# Mutating a minibinder against the Aeromicrobium mini-circle protein

The target was the mini-circle protein from Aeromicrobium.

Target sequence: MVRTDTPPAGDERSVQMQMLEYVQQTALFKVRGLSQELARTAPVATSPLTNPASLLNHLRWNEHYWIEVVTLGGDDRAPWSAEHPDGELEAGLTVPIEEIIDGYSEQVQLTRTLLADLDFDAETEKPLKDFHPTVRWVVAHLIEETARHNGHLDLLREMADGSVGD

Starting binder sequence: SDDDDDEEVLELYRFLKFFSPFPSEESQELQEMARKILRRRANGDDDDEDAYEEFIEFFDEYFDDVFLGSQ

Computed backbone of the complex, before any changes:
Amino acid sequence: MVRTDTPPAGDERSVQMQMLEYVQQTALFKVRGLSQELARTAPVATSPLTNPASLLNHLRWNEHYWIEVVTLGGDDRAPWSAEHPDGELEAGLTVPIEEIIDGYSEQVQLTRTLLADLDFDAETEKPLKDFHPTVRWVVAHLIEETARHNGHLDLLREMADGSVGD
Amino acid sequence: SDDDDDEEVLELYRFLKFFSPFPSEESQELQEMARKILRRRANGDDDDEDAYEEFIEFFDEYFDDVFLGSQ
Repeated sequence: MVRTDTPPAGDERSVQMQMLEYVQQTALFKVRGLSQELARTAPVATSPLTNPASLLNHLRWNEHYWIEVVTLGGDDRAPWSAEHPDGELEAGLTVPIEEIIDGYSEQVQLTRTLLADLDFDAETEKPLKDFHPTVRWVVAHLIEETARHNGHLDLLREMADGSVGD
Repeated sequence: SDDDDDEEVLELYRFLKFFSPFPSEESQELQEMARKILRRRANGDDDDEDAYEEFIEFFDEYFDDVFLGSQ
């Protein structure tokens, strides 16, 4: 895994895209190397979906939602239904960890490819109620969401096998 | 239709889950309301139109406060 610290200078797009890449690679770093058993281990018994595999899969579908569905107006391909409204998290308990890692990695590449063709001042195709966020806001939100869950992954990884670090 | 209502509740639930990494008390309450509506329908229980309408009204107020109050 290659992580590059955010450069101290550059235009807005370059800075935000490098921050996004950094938090995405951090998420991968925290999950890679876990056994299948440890990747599904939830240290809080009442929160069985709070485990590394489920959280990484959640991050995959979070990017899909904001980029492919909200920004570009595409179909939602996530494993959600009225019967399984937390289906993306539940998949972490059944899908092999290597497929979850590969799926997240594929989404990261797709996100980068799709954003490369978008103006940061452009509005999303799909509104949130009557409000169209900008692409800039979507990128900032992905950074925030991923960084927040990286904090959760830090603790889950440490509790699972004692691993520490960024 | 019932399918359209399920899609709307699920869509708003997705938004709540993906919008707020720091879920406020209001967001948490909305998420629980949505889960209850979806759980009842998945179990084949009777539709609760009052619960659906209450959820939509609360979501609209929440959304307006978050975005209109920050404009």

All structures and binding effects described here were computed, not measured.

Trial 1. Tyr13His + Phe22Trp. In the binder's first helix, Tyr13 lay against target Pro85 and Asp86, hydrogen bonding to the latter; loop residue Phe22 rested on target Arg148. With both mutations installed, the binder was predicted to be inferior to the starting design. No reliable bound structure emerged, so contacts could not explain the loss.

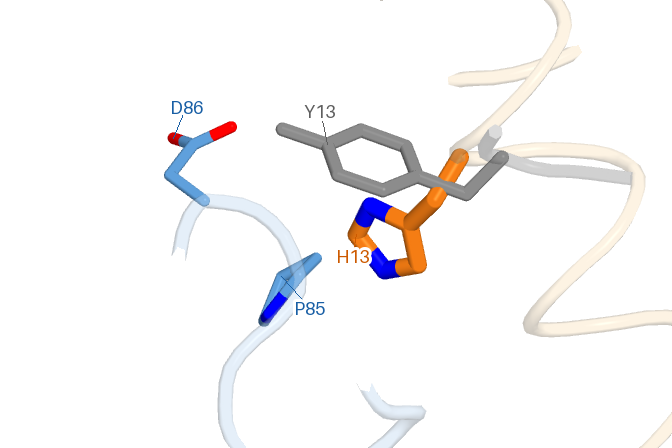
Tyr13His, with the old side chain in gray, the new one in orange, and target Pro85 and Asp86 in blue. Each close-up shows one of several predicted models, with close polar atoms joined by dashes; the discussion ignores those that don't recur across predictions.

Trial 2. Phe22Val + Phe67Glu. Phe22 touched target Arg148, and Phe67, in the third helix, touched target Phe131. Computationally, the variant bound comparably to the running best, which stayed in place. Both contacts survived, although Glu67 sat near the like charge of target Asp130. Neither binder ring appeared essential.

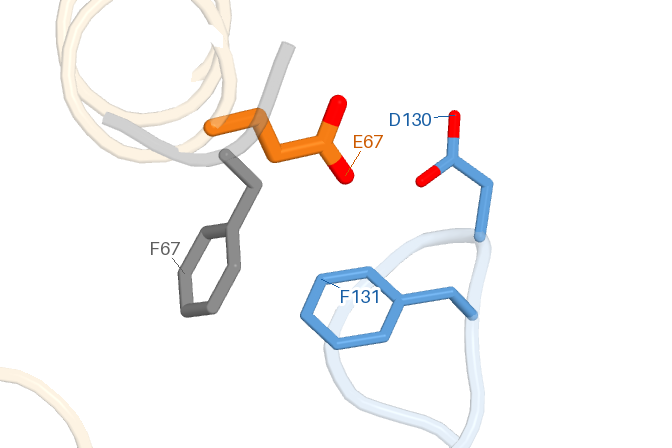
Phe67Glu beside target Asp130 and Phe131.

Trial 3. Lys17Tyr + Asp60Glu. Lys17, in the first helix, formed salt bridges with target Asp86 and Glu88, while Asp60, in the third, paired with target Lys129. The variant was predicted to bind less strongly and was dropped. Its placement was uncertain. Removing a positive charge beside two carboxylates was a plausible cause, though lengthening residue 60 could have contributed.

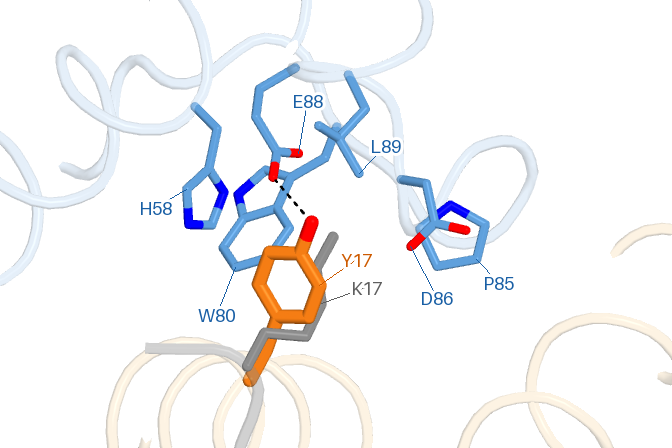
Lys17Tyr among target residues including Trp80, Asp86 and Glu88.

Trial 4. Leu12Asp + Arg14Gln. Both sites lay in the first helix: Leu12 had no consistent target contact, while Arg14 leaned on target Trp80 and formed a salt bridge with target Asp76. The calculation flagged an affinity gain, and the pair entered the running best. Gln14 kept the Trp80 contact and hydrogen bonded to the backbone of target Pro85, and binder Leu10 reached target Ala82. Asp12 remained unengaged. A neutral amide may have suited this target loop better, but neither mutation was tested alone.

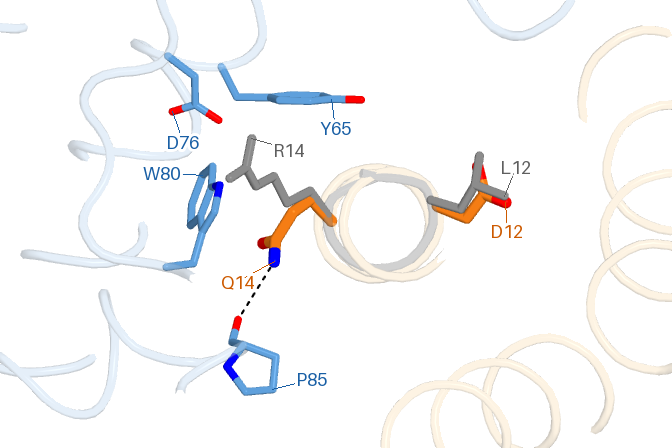
Leu12Asp + Arg14Gln with target Tyr65, Asp76, Trp80 and Pro85.

Trial 5. Leu10His + Ser20Tyr. First-helix Leu10 covered target Ser81, Ala82 and Pro85, and loop residue Ser20 made a backbone hydrogen bond to target Arg148. Our model estimated that the pair greatly diminished binding, and it was discarded. His10 touched target Trp80 and Ser81, while Tyr20 found no lasting partner. Lost nonpolar packing, the missing hydrogen bond, or both could have been responsible.

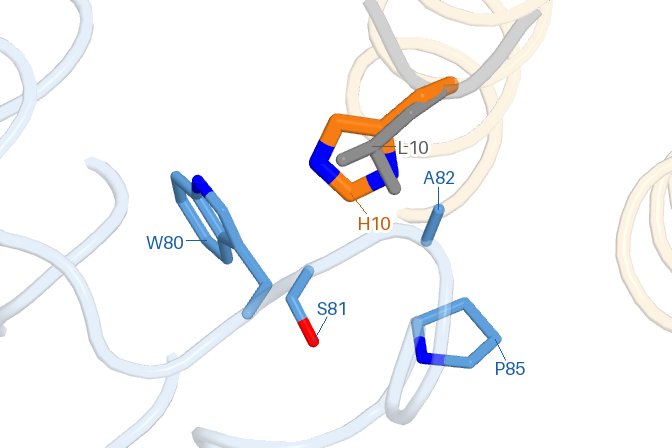
Leu10His with target Trp80, Ser81, Ala82 and Pro85.

Trial 6. Phe15Ile + Leu38Val. First-helix Phe15 contacted target Trp66 and Leu128; second-helix Leu38 contacted target Ala82 and Pro85. The mutations made for a far worse predicted binder and were not kept. The complex could not be modelled with confidence. Both replacements were smaller and beta-branched, which may have shortened their reach and strained the helices.

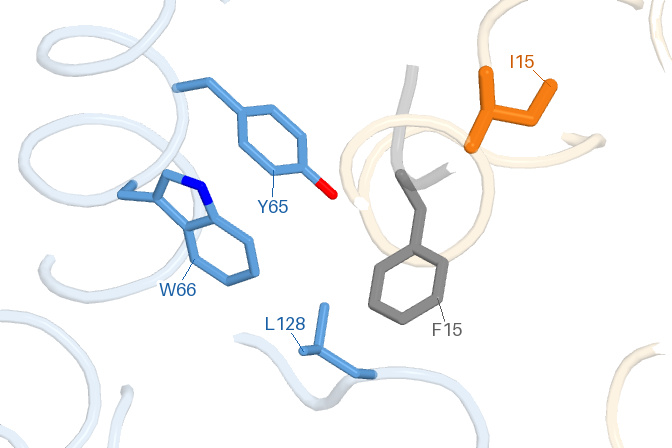
Phe15Ile laid onto the earlier design's pose, with target Tyr65, Trp66 and Leu128.

Trial 7. Lys17His + Leu68Met. Lys17 bridged target Asp86 and Glu88 and hydrogen bonded to the target's Pro85 backbone; third-helix Leu68 touched target Phe131. With these installed, the binder was expected to be far inferior, so the running best stood. No dependable pose was found. Histidine, short and mostly neutral, probably could not replace lysine's salt bridges, echoing trial 3, though again a second mutation clouded the cause.

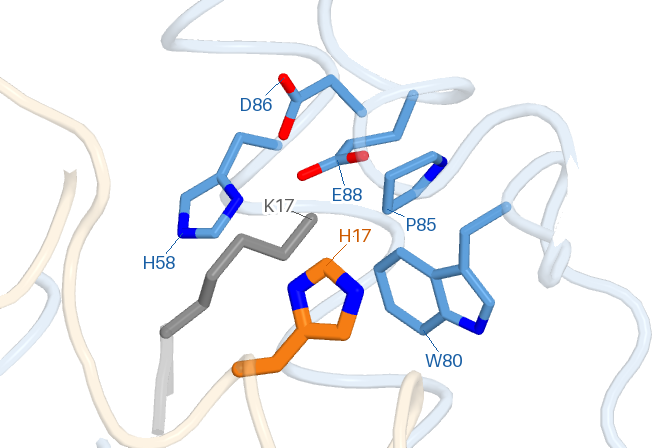
Lys17His near target residues including Pro85, Asp86 and Glu88.

Trial 8. Gln14Arg + Asp60Asn. Gln14 engaged target Trp80 and the Pro85 backbone, and Asp60 paired with target Lys129. Computationally, the variant bound unfavorably compared with the running best and was set aside. Arg14 regained its bridge to target Asp76 but lost the backbone bond, while Asn60 only grazed Lys129. Binder Leu10 and Pro21 also lost target Ala82 and Glu144, respectively. This fitted a preference for glutamine at 14, although neutralizing Asp60 could equally have mattered.

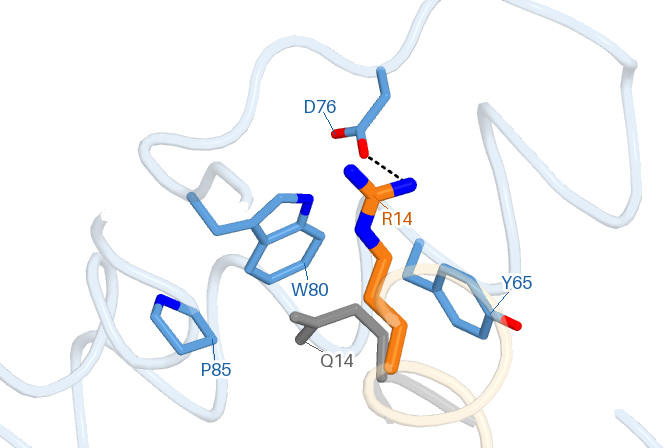
Gln14Arg with target Tyr65, Asp76, Trp80 and Pro85.

Trial 9. Phe18Asn. First-helix Phe18 sat among target His58, Asn62, Tyr65, Trp66 and Trp80, with backbone hydrogen bonds to Trp66 and His141. The variant was predicted to bind more strongly and became the running best. Asn18 kept those bonds, still touched Tyr65 and Trp66, and added side-chain and backbone hydrogen bonds to Asn62. Binder Phe19 gained contact with Trp66 and a backbone bond to His141. Despite its aromatic lining, this site apparently rewarded hydrogen bonding over bulk.

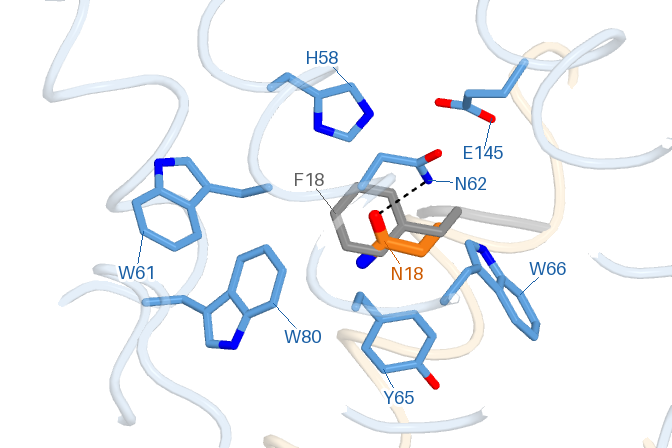
Phe18Asn among target residues including Asn62, Tyr65 and Trp66.

Trial 10. Leu38Ala. Leu38 rested against target Ala82 and Pro85. The calculation flagged an affinity loss, so leucine stayed. Ala38 scarcely reached Ala82, and binder Phe19 lost both its new interactions. Binder Arg35 gained a salt bridge to target Asp86, and binder Phe67 met target Leu128, but these seemingly could not make up for leucine's packing.

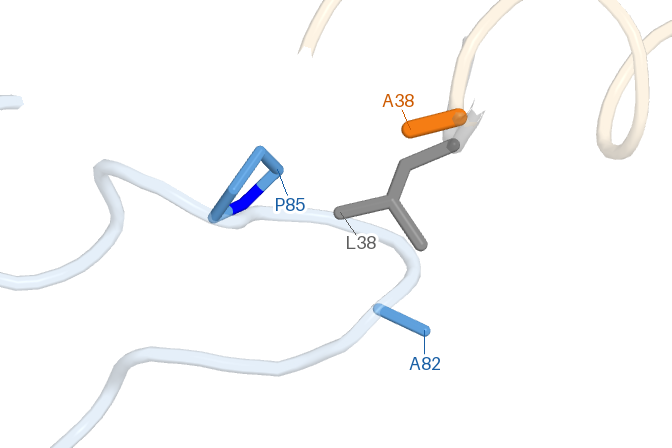
Leu38Ala opposite target Ala82 and Pro85.

Trial 11. Phe22Asp + Phe67Met. The two rings lay on target Arg148 and Phe131, respectively. Our model estimated that the pair boosted binding, and both were carried forward. Asp22 formed a salt bridge with Arg148 and a hydrogen bond with target His152, while Met67 spanned target Phe131 and Trp137. Binder Glu11 paired with target Lys126, and binder Phe19 shifted its packing from target Trp66 to His141. Complementary charge and a flexible nonpolar chain may each have helped.

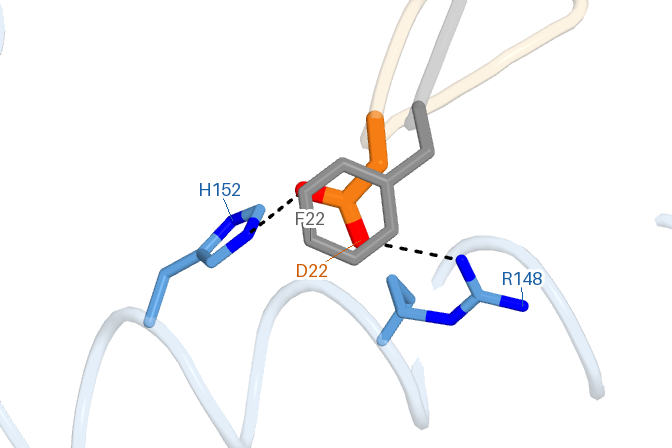
Phe22Asp with target Arg148 and His152.

Trial 12. Phe19His. At the end of the first helix, Phe19 lay against target Trp137 and His141, with a backbone hydrogen bond to the latter. The mutation made for essentially unchanged predicted binding and was not adopted. His19 lost the bond but touched both residues, suggesting that another flat ring could serve.

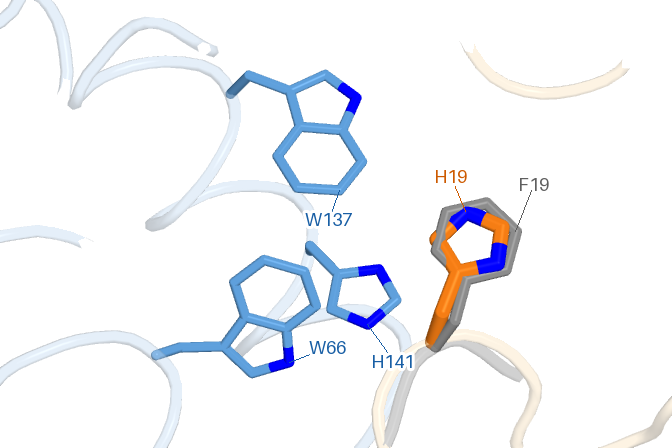
Phe19His with target Trp66, Trp137 and His141.

Trial 13. Arg41Tyr. Arg41, in the second helix, had no persistent target contact. With tyrosine installed, the binder was predicted to be about equivalent, and the running best stood. Tyr41 likewise found no partner, which probably explained the indifference, although binder Phe19 lost its packing against target His141.

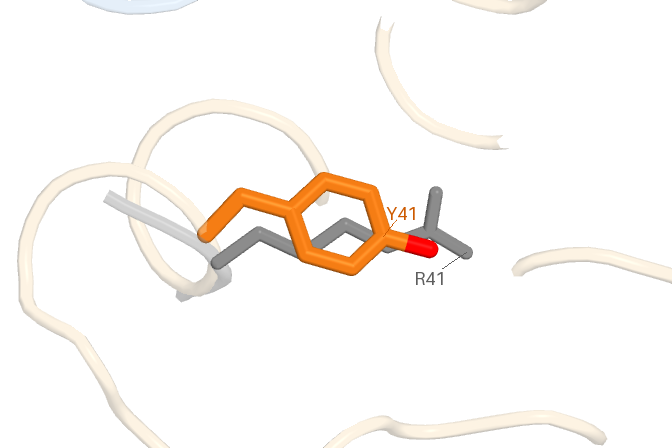
Arg41Tyr, with no target residue close enough to be drawn.

Trial 14. Phe63Ile. Third-helix Phe63 covered target Leu128, Lys129 and Phe131. Computationally, the variant bound comparably to the running best and was not retained. Ile63 touched only Lys129. Binder Glu11, Asp22 and Ala42 lost their links to target Lys126, His152 and Glu83, respectively, while binder Phe19 regained target Trp66. The contacts did not explain why so little changed.

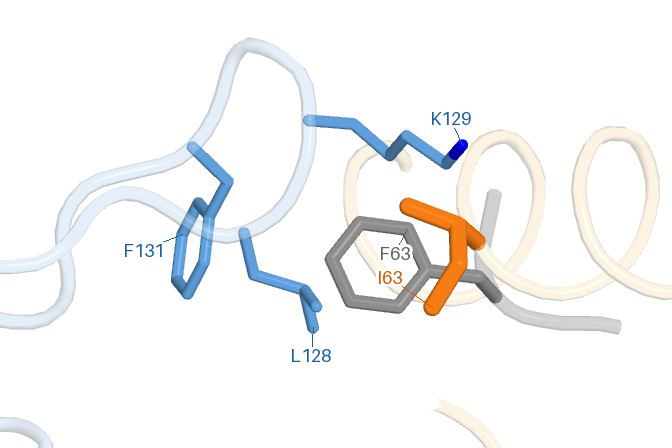
Phe63Ile beside target Leu128, Lys129 and Phe131.

Trial 15. Asp6Ile + Ala42Val. First-helix Asp6 brushed target Ala82, and second-helix Ala42 touched target Glu83. The variant was predicted to bind more strongly and became the running best. Ile6 and Val42 made the same contacts as their predecessors, leaving the gain unexplained. Less negative charge near an acidic target loop, or more nonpolar surface against it, might have helped.

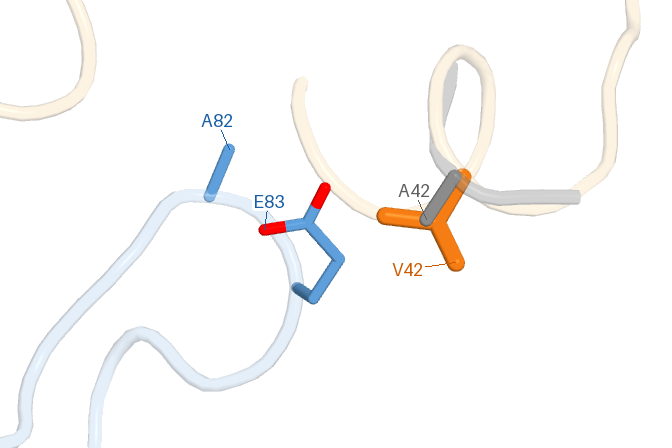
Ala42Val with target Ala82 and Glu83.

Trial 16. Phe19Ile + Leu38Tyr. Phe19 engaged target Trp137 and His141, and Leu38 engaged target Ala82 and Pro85. The calculation flagged a large affinity loss, and the pair was rejected. Ile19 touched target Trp66 and Trp137 but lost His141 entirely, while Tyr38 kept only Pro85. Position 19 may have needed a ring, or tyrosine may have fitted poorly in leucine's place.

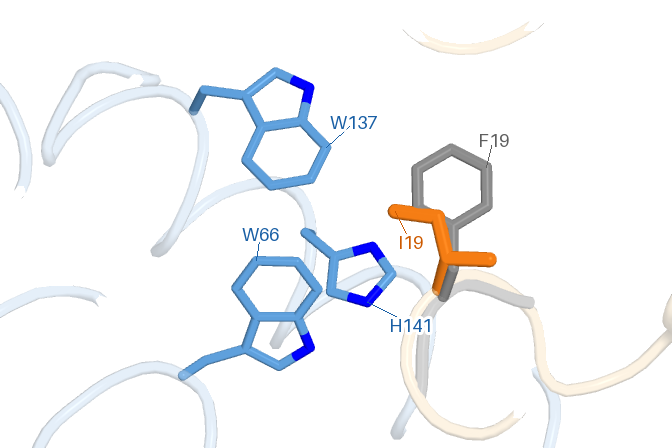
Phe19Ile with target Trp66, Trp137 and His141.

Trial 17. Tyr13Arg + Phe63Gly. Tyr13 lay on target Pro85 and hydrogen bonded to target Asp86; Phe63 covered target Leu128, Lys129 and Phe131. Our model estimated that the pair sharply diminished binding, and it was dropped. No trustworthy pose resulted. Removing both rings probably cost packing, and glycine may have loosened the third helix.

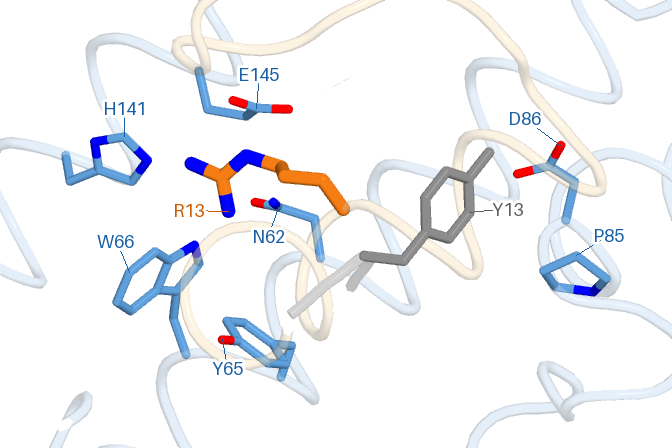
Tyr13Arg laid onto the earlier design's pose, with target residues including Tyr65, Pro85 and Asp86.

The overall best design came from trial 15 and was predicted to bind far better than the start, with a confidently modelled interface. It carried Asp6Ile + Leu12Asp + Arg14Gln + Phe18Asn + Phe22Asp + Ala42Val + Phe67Met.

Final binder sequence: SDDDDIEEVLEDYQFLKNFSPDPSEESQELQEMARKILRRRVNGDDDDEDAYEEFIEFFDEYFDDVMLGSQ

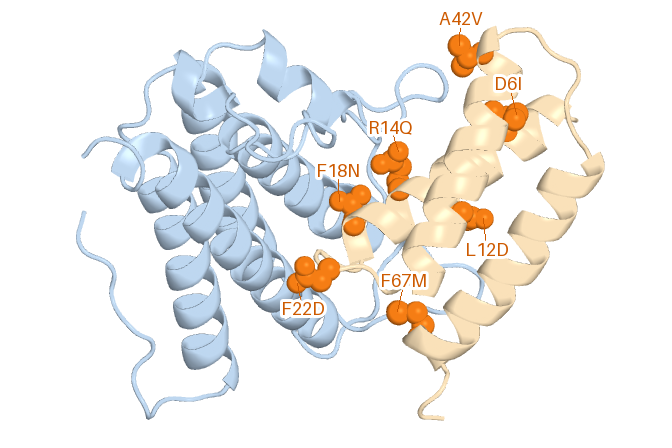
The final complex, with the target in pale blue, the binder in pale orange and the mutated side chains as orange spheres.

The predictions favored a first helix combining hydrogen bonds with packing. The clearest preference was binder Asn18 facing target Asn62. Nearby, binder Phe15 covered target Trp66 and Leu128, and a flat ring at binder position 19 met target Trp137 and His141. The target loop from Trp80 to Asp86 appeared to suit binder Tyr13, Gln14 and aliphatic chains at 10, 38 and 42, though among these only position 38 was tested alone.

The favored designs also matched charges: binder Lys17 with target Asp86 and Glu88, binder Asp22 with target Arg148, and binder Asp60 with target Lys129. Nonpolar binder residues 63, 67 and 68 gathered around target Phe131, with some latitude at 63 and 67. The predictions argued against trimming Leu38 and, on the weaker evidence of paired mutations, against enlarging it, removing the charge at 17 or 60, replacing Leu10 or Tyr13, or placing isoleucine at 15 or 19, tyrosine at 20 or glycine at 63.